# Mutating a nanobody against a Streptomyces antibiotic biosynthesis protein

The target was an antibiotic biosynthesis protein from an unclassified Streptomyces, possibly just one domain of it.

Target sequence: MRTDGVTADRLGLRLCDDLSFDAWHSVGHRIIDVSESSAWWIGDWIIFGQQCYRTRYRDAIAGTQLDYQTLRNYAWVARKFDIARRRAELTFQHHMEVAALPPVEQDHWLDFAIKFGWSRNELRKQIKAAGESPEGTESQPDPEAYQLRLVLSQDRIRRWRAAARRQNLDLADWIANAVDKAAS

Starting nanobody, numbered sequentially along the chain: QVKLEESGGGLVQAGGSLRLSCAASERISNLLAMAWFRQAPGAEREFVAVIFWANGATYYADSVKGRFTISRDNAKVTVYLQMNNLKREDTAVYFCAVYARASTGGGRVIIEYWGQGTQVTVSS

Structure prediction before any mutation:
């Protein structure tokens, strides 16, 4: 990075005494933008290496001086979000907070964070307050699964349970079977 | 179907106060939040304030902080917006929004319900 009155090296940033406020402000924004982007770039770099250089990949990342957990986290988040789904208005950390959620929920929470001006901590707090992890609410992952809630009278429940028993099925299976027959 | 009815709009002098209310026509399952948005002529709809139902947390646009207060009546799925020290820039149609969660096979989605809006006009 080289701008008039600004030099940088591995150990520091040197600013001349007569640097204008606008130049100082601009340099600061560029530094922050690079810092914010670096986690995405590392993640994308790792994903590319895994796909393209399988046997040589491990030796190359051993030389980076980044710890294994950091590299794993960056790659995992980057895999969850195609570049088109990444929100430029939000940080990498915002995306990390929702990375474990299904894509539909990721998009809604990220849109809320933009809309309401949330920090990543506020986003985390609101996700927790709204409910549990999606893994805790489903018995088995199935991307085509749909939950249907029925409110049935006691008379209808008795009749349907009796019919299910006659066919040696539990109630849910009996309902699904009956609806499948009607749909065929 | 859920209908939202805003009320309390009208004409008010600069520096004055107005209180908007928004009531849902029926109870809403899995209510997440209720919010106010506004839209001036020729502009995009912008966020004003939101209250989250589970913990009562509130958030405000910077332009209204300290002047507007969002509140709720838990018993009646109703949200209020107290608007104080009104300015000409606050002139807009104010919309109530409700955010509710619903389960799908692909995860939980957020359903939005919107009111028809109520006009607020701040004069002189």
């Amino acid at each position: 990075m080289r701008t008039d009155g600004v030099t940088a090296d591995r150990l520091g940033l040197r600013l001349c005494d007569d640097l204008s406020f606008d130049a100082w402000h601009s340099v600061g924004h560029r530094i922050i933008d690079v810092s914010e982007s670096s986690a995405w770039w590392i993640g994308d770099w790792i994903i590319f290496g895994q796909q393209c250089y399988r046997t040589r990949y491990r030796d190359a990342i051993a030389g980076t001086q980044l710890d294994y957990q950091t590299l794993r986290n960056y790659a995992w988040v980057a895999r969850k979000f195609d570049i088109a789904r990444r929100r430029a208005e939000l940080t990498f950390q915002h995306h990390m907070e929702v990375a474990a959620l299904p894509p539909v929920e990721q998009d809604h929470w990220l849109d809320f964070a933009i809309k309401f001006g949330w920090s990543r901590n506020e986003l985390r707090k609101q996700i927790k307050a709204a409910g549990e992890s999606p893994e805790g609410t489903e018995s088995q992952p199935d991307p085509e699964a749909y939950q249907l809630r029925l409110v049935l009278s006691q008379d209808r429940i008795r009749r349907w349970r009796a019919a299910a028993r006659r066919q040696n099925l539990d109630l849910a299976d009996w309902i699904a079977n009956a609806v499948d027959k009607a749909a065929s | 179907q859920v209908k939202l009815e805003e009320s309390g709009g009208g004409l008010v002098q600069a520096g004055g106060s107005l209180r908007l209310s928004c009531a849902a026509s029926e109870r809403i399952s899995n209510l997440l939040a209720m919010a106010w948005f506004r839209q001036a002529p020729g502009a995009e709809r912008e966020f004003v304030a939101v209250i989250f139902w589970a913990n009562g947390a509130t958030y405000y646009a910077d332009s209204v902080k300290g002047r507007f207060t969002i509140s709720r009546d838990n018993a009646k799925v109703t949200v209020y917006l107290q608007m104080n020290n009104l300015k000409r820039e606050d002139t807009a149609v104010y919309f109530c929004a409700v955010y509710a969660r619903a389960s799908t096979g692909g995860g939980r989605v957020i359903i939005e319900y919107w009111g028809q809006g109520t006009q607020v006009t701040v004069s002189s």

Nothing was measured in a lab: every structure and every outcome here is a computer prediction.

## Step 1: F52Y/R108S

In the binder's CDR2, F52 lay against the target's aromatic residues F112, F116 and W118. In CDR3, R108 held target E105 through a salt bridge and a backbone hydrogen bond. Mutating both was predicted to be harmful, and the starting design remained the incumbent.

The variant could not be placed reliably on the target. Serine cannot form the salt bridge, and tyrosine brings a hydroxyl into a nonpolar patch, so either could have been responsible.

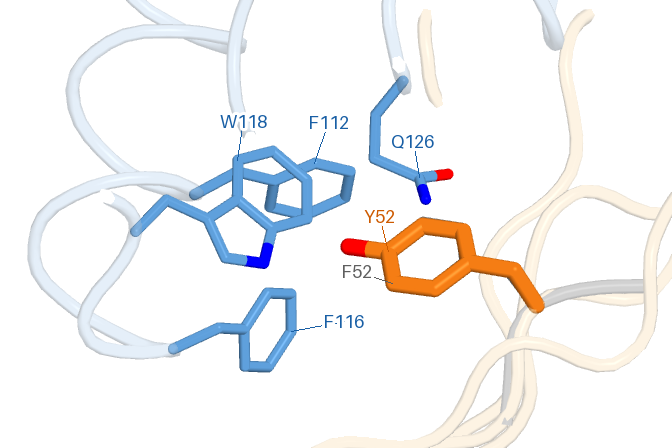
F52Y near target F112, F116, W118 and Q126, with the variant overlaid on the earlier pose (old side chain gray, new one orange, target residues blue). Here and below, any dashes link polar atoms that lie close in one sampled model; a bond that most other predictions lack is treated as absent in the text.

## Step 2: G105S

The binder's G105, in CDR3, made no lasting contact with the target. Serine here gave a predicted gain and became part of the incumbent.

S105 did not engage the target either, so contacts do not explain the result. Serine allows fewer backbone conformations than glycine and may have steadied the loop.

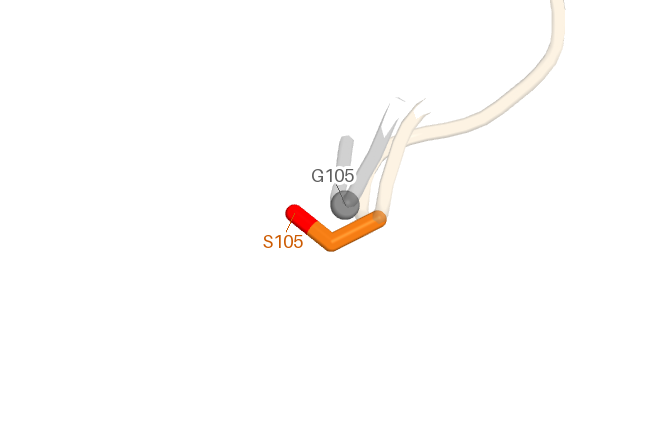
G105S, with the old binder overlaid on the new pose and no target residue close enough to draw.

## Step 3: A102G

A102, in the same binder loop, also stood clear of the target. The glycine variant was a poorer predicted binder and was dropped.

Its binding mode was uncertain. There was no direct contact to lose, but added flexibility in CDR3 could account for the loss, mirroring the previous step.

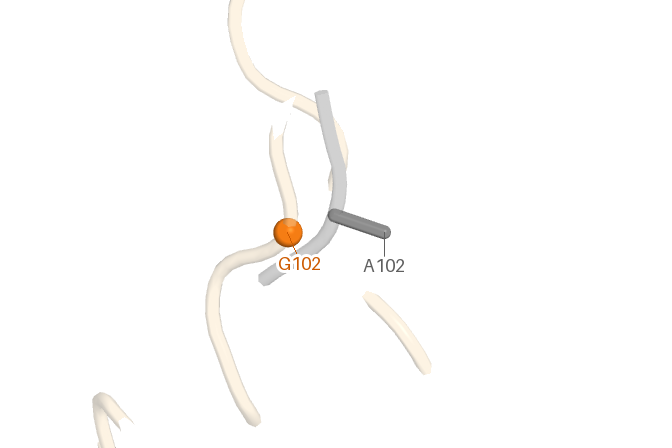
A102G, with no target residue near enough to be shown.

## Step 4: F52N/N55I

These CDR2 mutations replaced F52, on the target's aromatic patch, and N55, which only grazed target Q126 and A129. Together they were expected to reduce affinity and were not kept.

No dependable complex emerged. Small, polar asparagine seems a weak partner for aromatic rings, although N55I may have contributed.

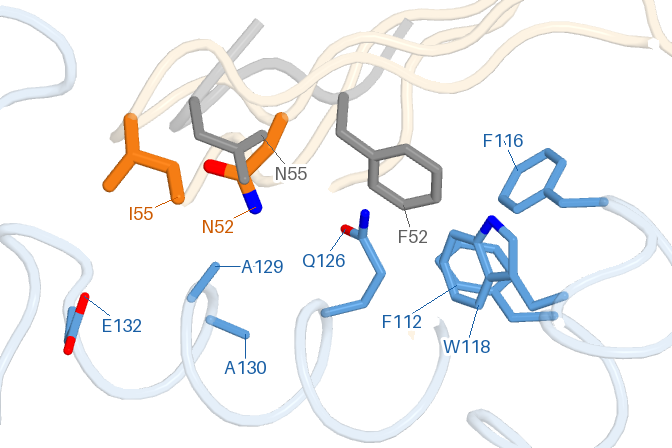
F52N/N55I among target F112, F116, W118, Q126, A129, A130 and E132.

## Step 5: F52L/G106L

Leucine replaced both the binder's F52, against target F112, F116 and W118, and its CDR3 residue G106, which brushed target P102 and V104. The result was a large predicted loss, leaving the incumbent unchanged.

The model offered no trustworthy arrangement. Both leucines were nonpolar residues near nonpolar surface, so shape is a likelier problem than polarity, though which site mattered is unclear.

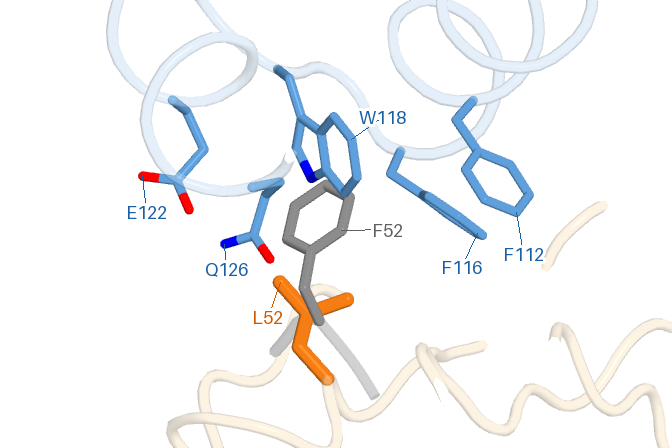
F52L beside target F112, F116, W118, E122 and Q126.

## Step 6: Y99R/R108H

The binder's Y99, in CDR3, rested on target F112 and F116, while its R108 paired with target E105. This double mutation was predicted to be strongly deleterious and was discarded.

The docking became unreliable. Arginine at 99 would put a charge against two phenylalanines, and histidine, short and mostly uncharged at neutral pH, probably could not replace the salt bridge at 108.

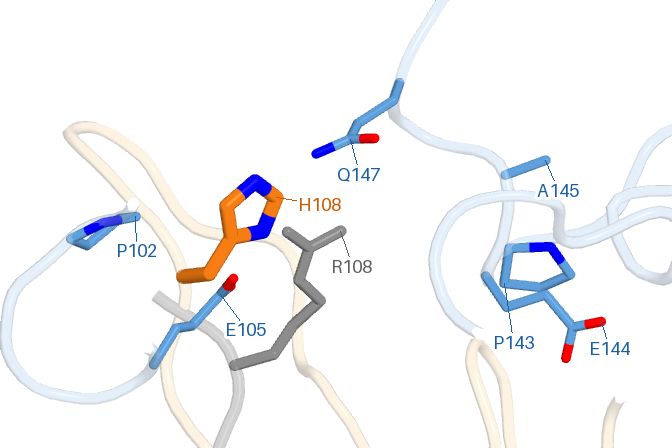
R108H with target P102, E105, P143, E144, A145 and Q147.

## Step 7: Y99E/I110Q

Binder Y99 again started against target F112 and F116. Binder I110, also in CDR3, lay on target H108 and F112 and formed a backbone hydrogen bond to H108. The variant was a far poorer predicted binder than the incumbent.

It had no well-defined position on the target. Both mutations put polar groups where nonpolar surface had covered F112, and burying them would probably cost favorable interactions with water.

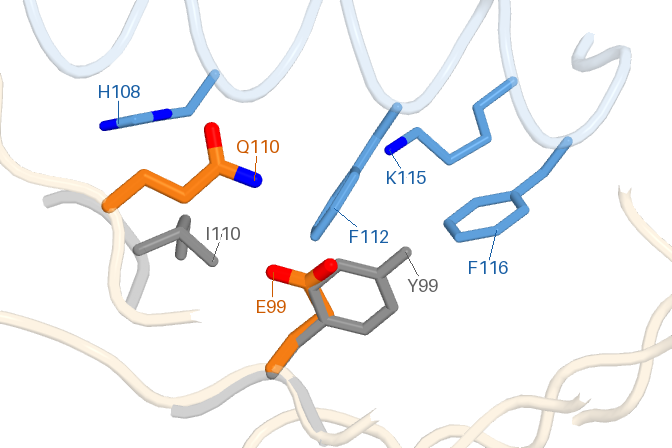
I110Q/Y99E overlaid on the earlier pose, near target H108, F112, K115 and F116.

## Step 8: F52Y/R108K

Tyrosine again replaced binder F52 on the target's aromatic patch, while lysine replaced R108, the partner of target E105. The pair was predicted to be very harmful and was set aside.

No convincing complex formed in the model. Lysine keeps the positive charge but lacks arginine's reach and its two-pronged grip on a carboxylate. That may have mattered, but F52Y could equally explain the loss.

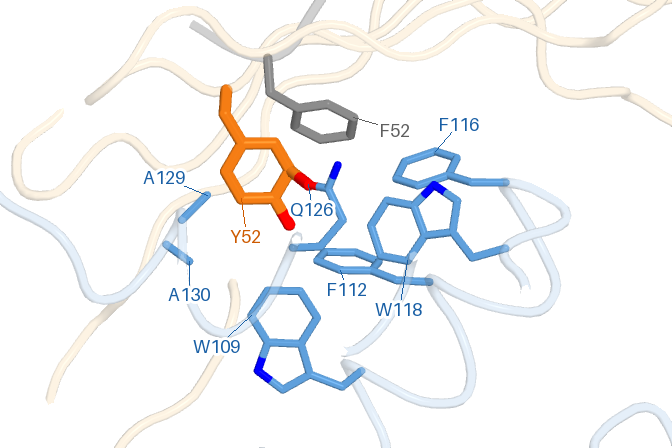
F52Y surrounded by target W109, F112, F116, W118, Q126, A129 and A130.

## Step 9: A57S

The binder's A57, in CDR2, made only glancing contact with target Q126. Serine was predicted to be neutral, and the incumbent kept its alanine.

S57 formed a hydrogen bond to Q126, and the binder shifted on the target. A new hydrogen bond often just replaces one made to water, which may be why this one brought no benefit.

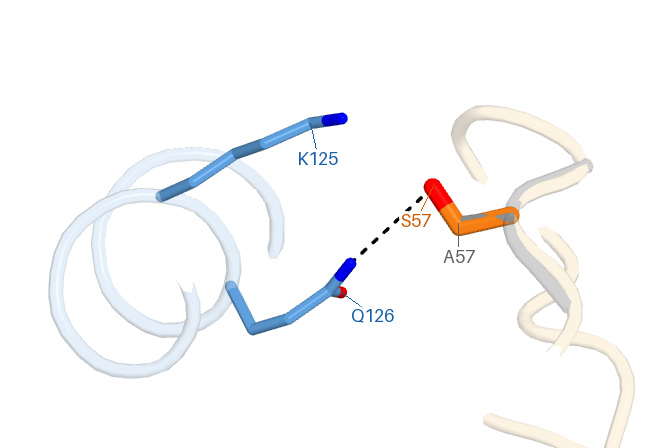
A57S near target K125 and Q126, with the old binder overlaid on the new pose.

## Step 10: G106Y/I110L

In the binder's CDR3, G106 skimmed target P102 and V104, and I110 touched target H108 and F112, with a backbone hydrogen bond to H108. The two mutations produced a large predicted gain, and both joined G105S in the incumbent.

Y106 still only skimmed the same residues. L110 stayed against H108 and F112 but lost the hydrogen bond. Elsewhere, binder N55 settled onto target A129 and binder R101 onto target H108. The mutated residues' own contacts hardly explain the gain. Replacing another glycine and moving a side-chain branch may have reseated the loop, but neither mutation can be credited alone.

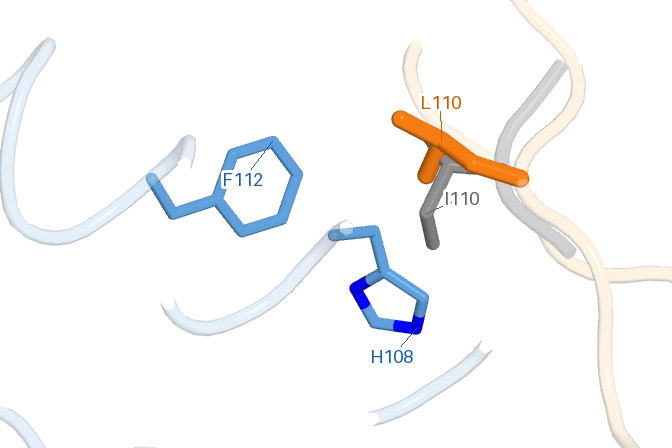
I110L beside target H108 and F112.

## Step 11: V50I/F52Y

In CDR2, the binder's V50 touched target F116, and its F52 now met target Q126 as well as the three aromatic residues. Enlarging both was expected to reduce affinity sharply, and neither mutation was retained.

The variant's placement was doubtful. An extra methyl group and a hydroxyl may have crowded F116. All three variants containing F52Y lost ground, which casts suspicion on it, although it was never tried alone.

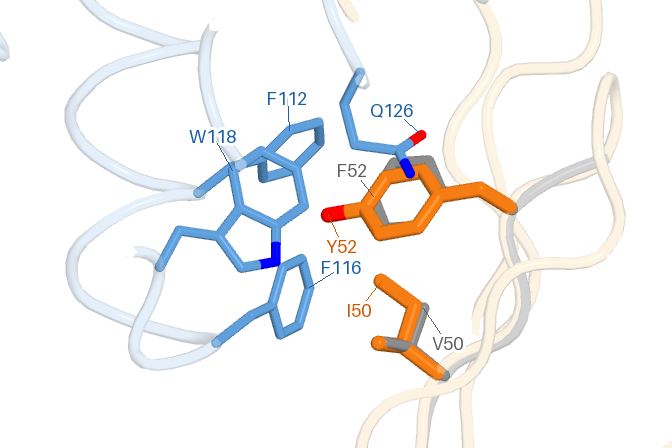
F52Y/V50I overlaid on the earlier pose, with target F112, F116, W118 and Q126.

## Step 12: L32R/Y59F

The binder's L32, in CDR1, leaned on target F112. Its Y59, in CDR2, lay against target W118 and Q126 and hydrogen-bonded to Q126. A large predicted loss followed, so the incumbent stood.

The complex could not be modelled with confidence. Arginine would bring a charge up to F112, and phenylalanine lacks tyrosine's hydrogen-bonding hydroxyl. Either change is a plausible cause.

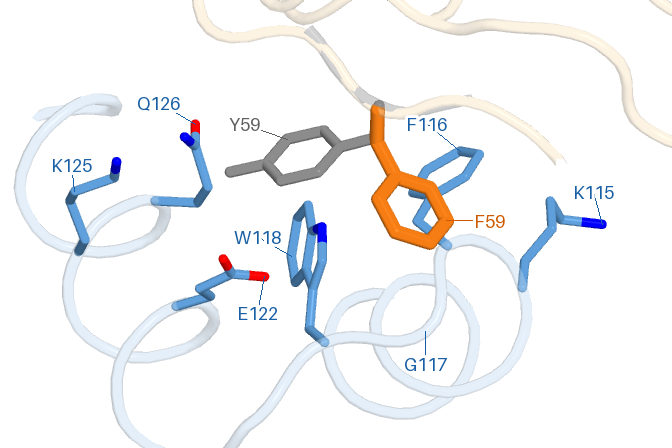
Y59F overlaid on the earlier pose, among target K115, F116, G117, W118, E122, K125 and Q126.

## Step 13: R101F/R108T

In the incumbent's CDR3, R101 touched target H108 and formed a salt bridge with target E132, while R108 bridged to both E105 and E132. Replacing the two arginines was predicted to be severely deleterious, and the variant was rejected.

No reliable binding mode remained. Neither new residue is charged, so the glutamates presumably lost their partners.

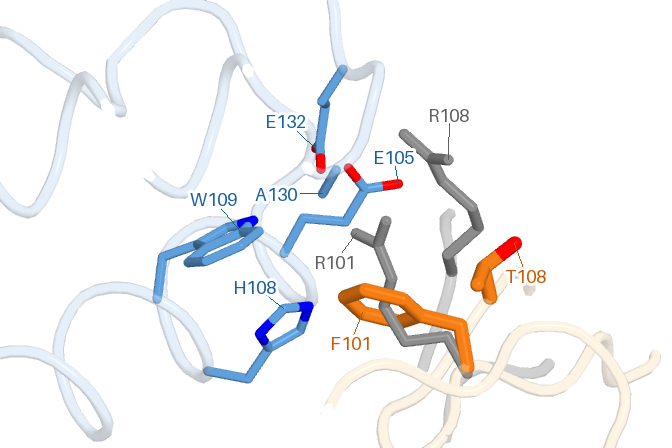
R108T/R101F overlaid on the earlier pose, near target E105, H108, W109, A130 and E132.

## Step 14: F52M/Y106I

Binder F52 contacted target F112, F116, W118 and Q126, whereas binder Y106 was only lightly in touch with target P102 and V104. This pair was expected to enhance affinity and was carried into the incumbent.

M52 kept only W118 and Q126. I106 sat against target V104, a contact that binder V109 gave up. Binder L32 also reached target W109, and R101 formed a salt bridge with target E105. Position 52 therefore did not need a ring. Flexible, unbranched methionine may have fitted where leucine, asparagine and tyrosine did not, though the gain could have come from isoleucine's nonpolar match with V104.

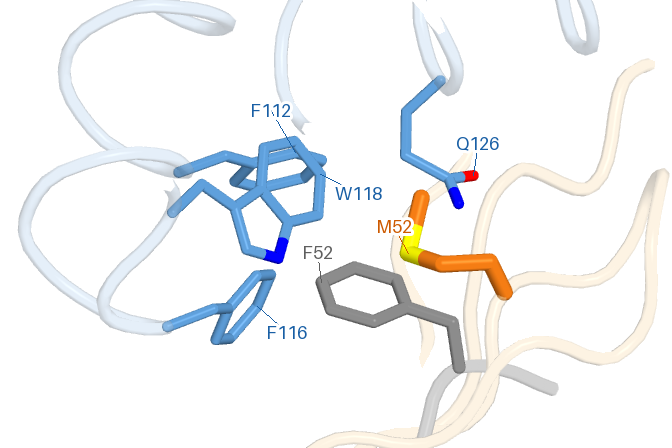
F52M with target F112, F116, W118 and Q126.

## Step 15: L31V/Y59I

The binder's L31, in CDR1, just brushed target E135, and its Y59 lay on target W118 while hydrogen-bonding to Q126. The variant was a poorer predicted binder and was not adopted.

V31 made no persistent contact. I59 still touched W118, but the hydrogen bond was gone. Binder A54 also left target A129, and the salt bridge from binder R101 to target E105 broke. Losing the link to Q126 may have loosened the wider interface, though L31V cannot be excluded.

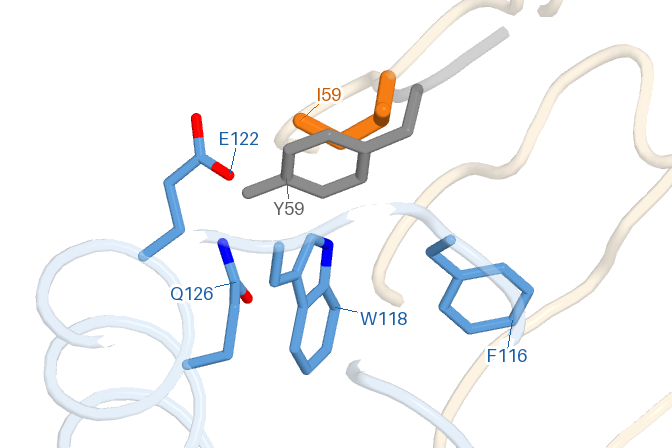
Y59I near target F116, W118, E122 and Q126.

## Step 16: Y59L/R101G

These mutations replaced binder Y59, the partner of target W118 and Q126, and binder R101, which touched target H108 and paired with E105. They were predicted to be highly harmful, and the incumbent was retained.

The model found no credible placement. Leucine cannot supply the side-chain hydrogen bond, and glycine removes the salt bridge while probably loosening CDR3.

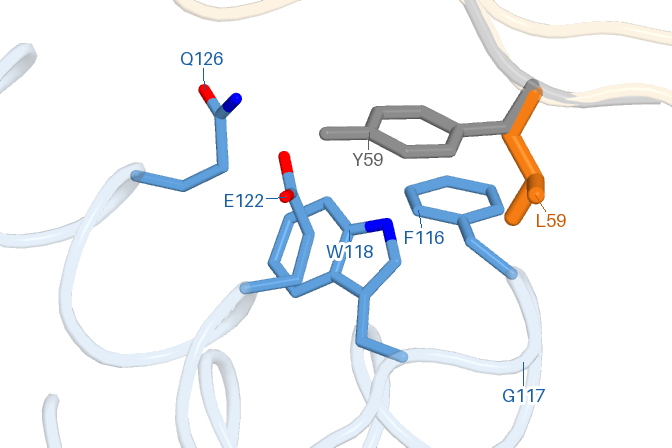
Y59L overlaid on the earlier pose, with target F116, G117, W118, E122 and Q126.

## The resulting design and what this target wants

The best design came from step 14 and differed from the start by F52M/G105S/G106I/I110L. It was a far better predicted binder, although its modelled interface was only moderately confident.

Final sequence: QVKLEESGGGLVQAGGSLRLSCAASERISNLLAMAWFRQAPGAEREFVAVIMWANGATYYADSVKGRFTISRDNAKVTVYLQMNNLKREDTAVYFCAVYARASTSIGRVLIEYWGQGTQVTVSS

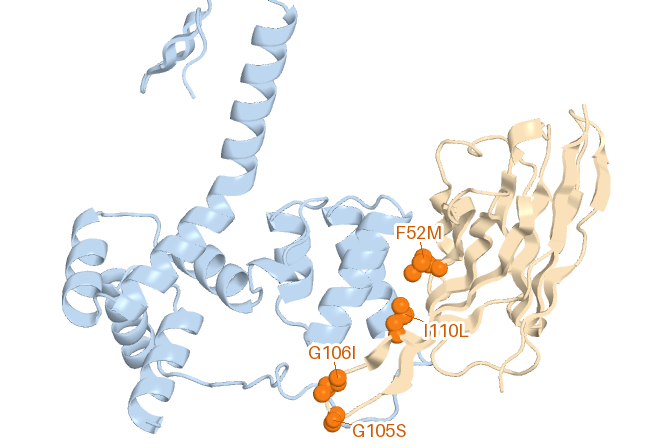
The whole final complex, with the target pale blue, the binder pale orange and side chains differing from the start as orange spheres.

The predictions favored nonpolar cover for the target's aromatic helical surface. Binder L32, Y99 and L110 covered target F112, binder F47 and V50 met F116, and M52 lay against W118. Framework residue F37 added a contact with target K115, and I106 matched target V104.

Around that core, the predictions favored tyrosine at binder position 59, hydrogen-bonded to target Q126, and arginines at 101 and 108, paired with target E105. They also favored replacing the CDR3 glycines at 105 and 106, with serine and isoleucine in the best design.

They disfavored variants with charges at binder positions 32 or 99, glutamine at 110, tyrosine, asparagine or leucine at 52, new glycines in CDR3, or the loss of Y59 or either arginine. Apart from A102G, these warnings came from double mutations, so they are less certain for any single residue.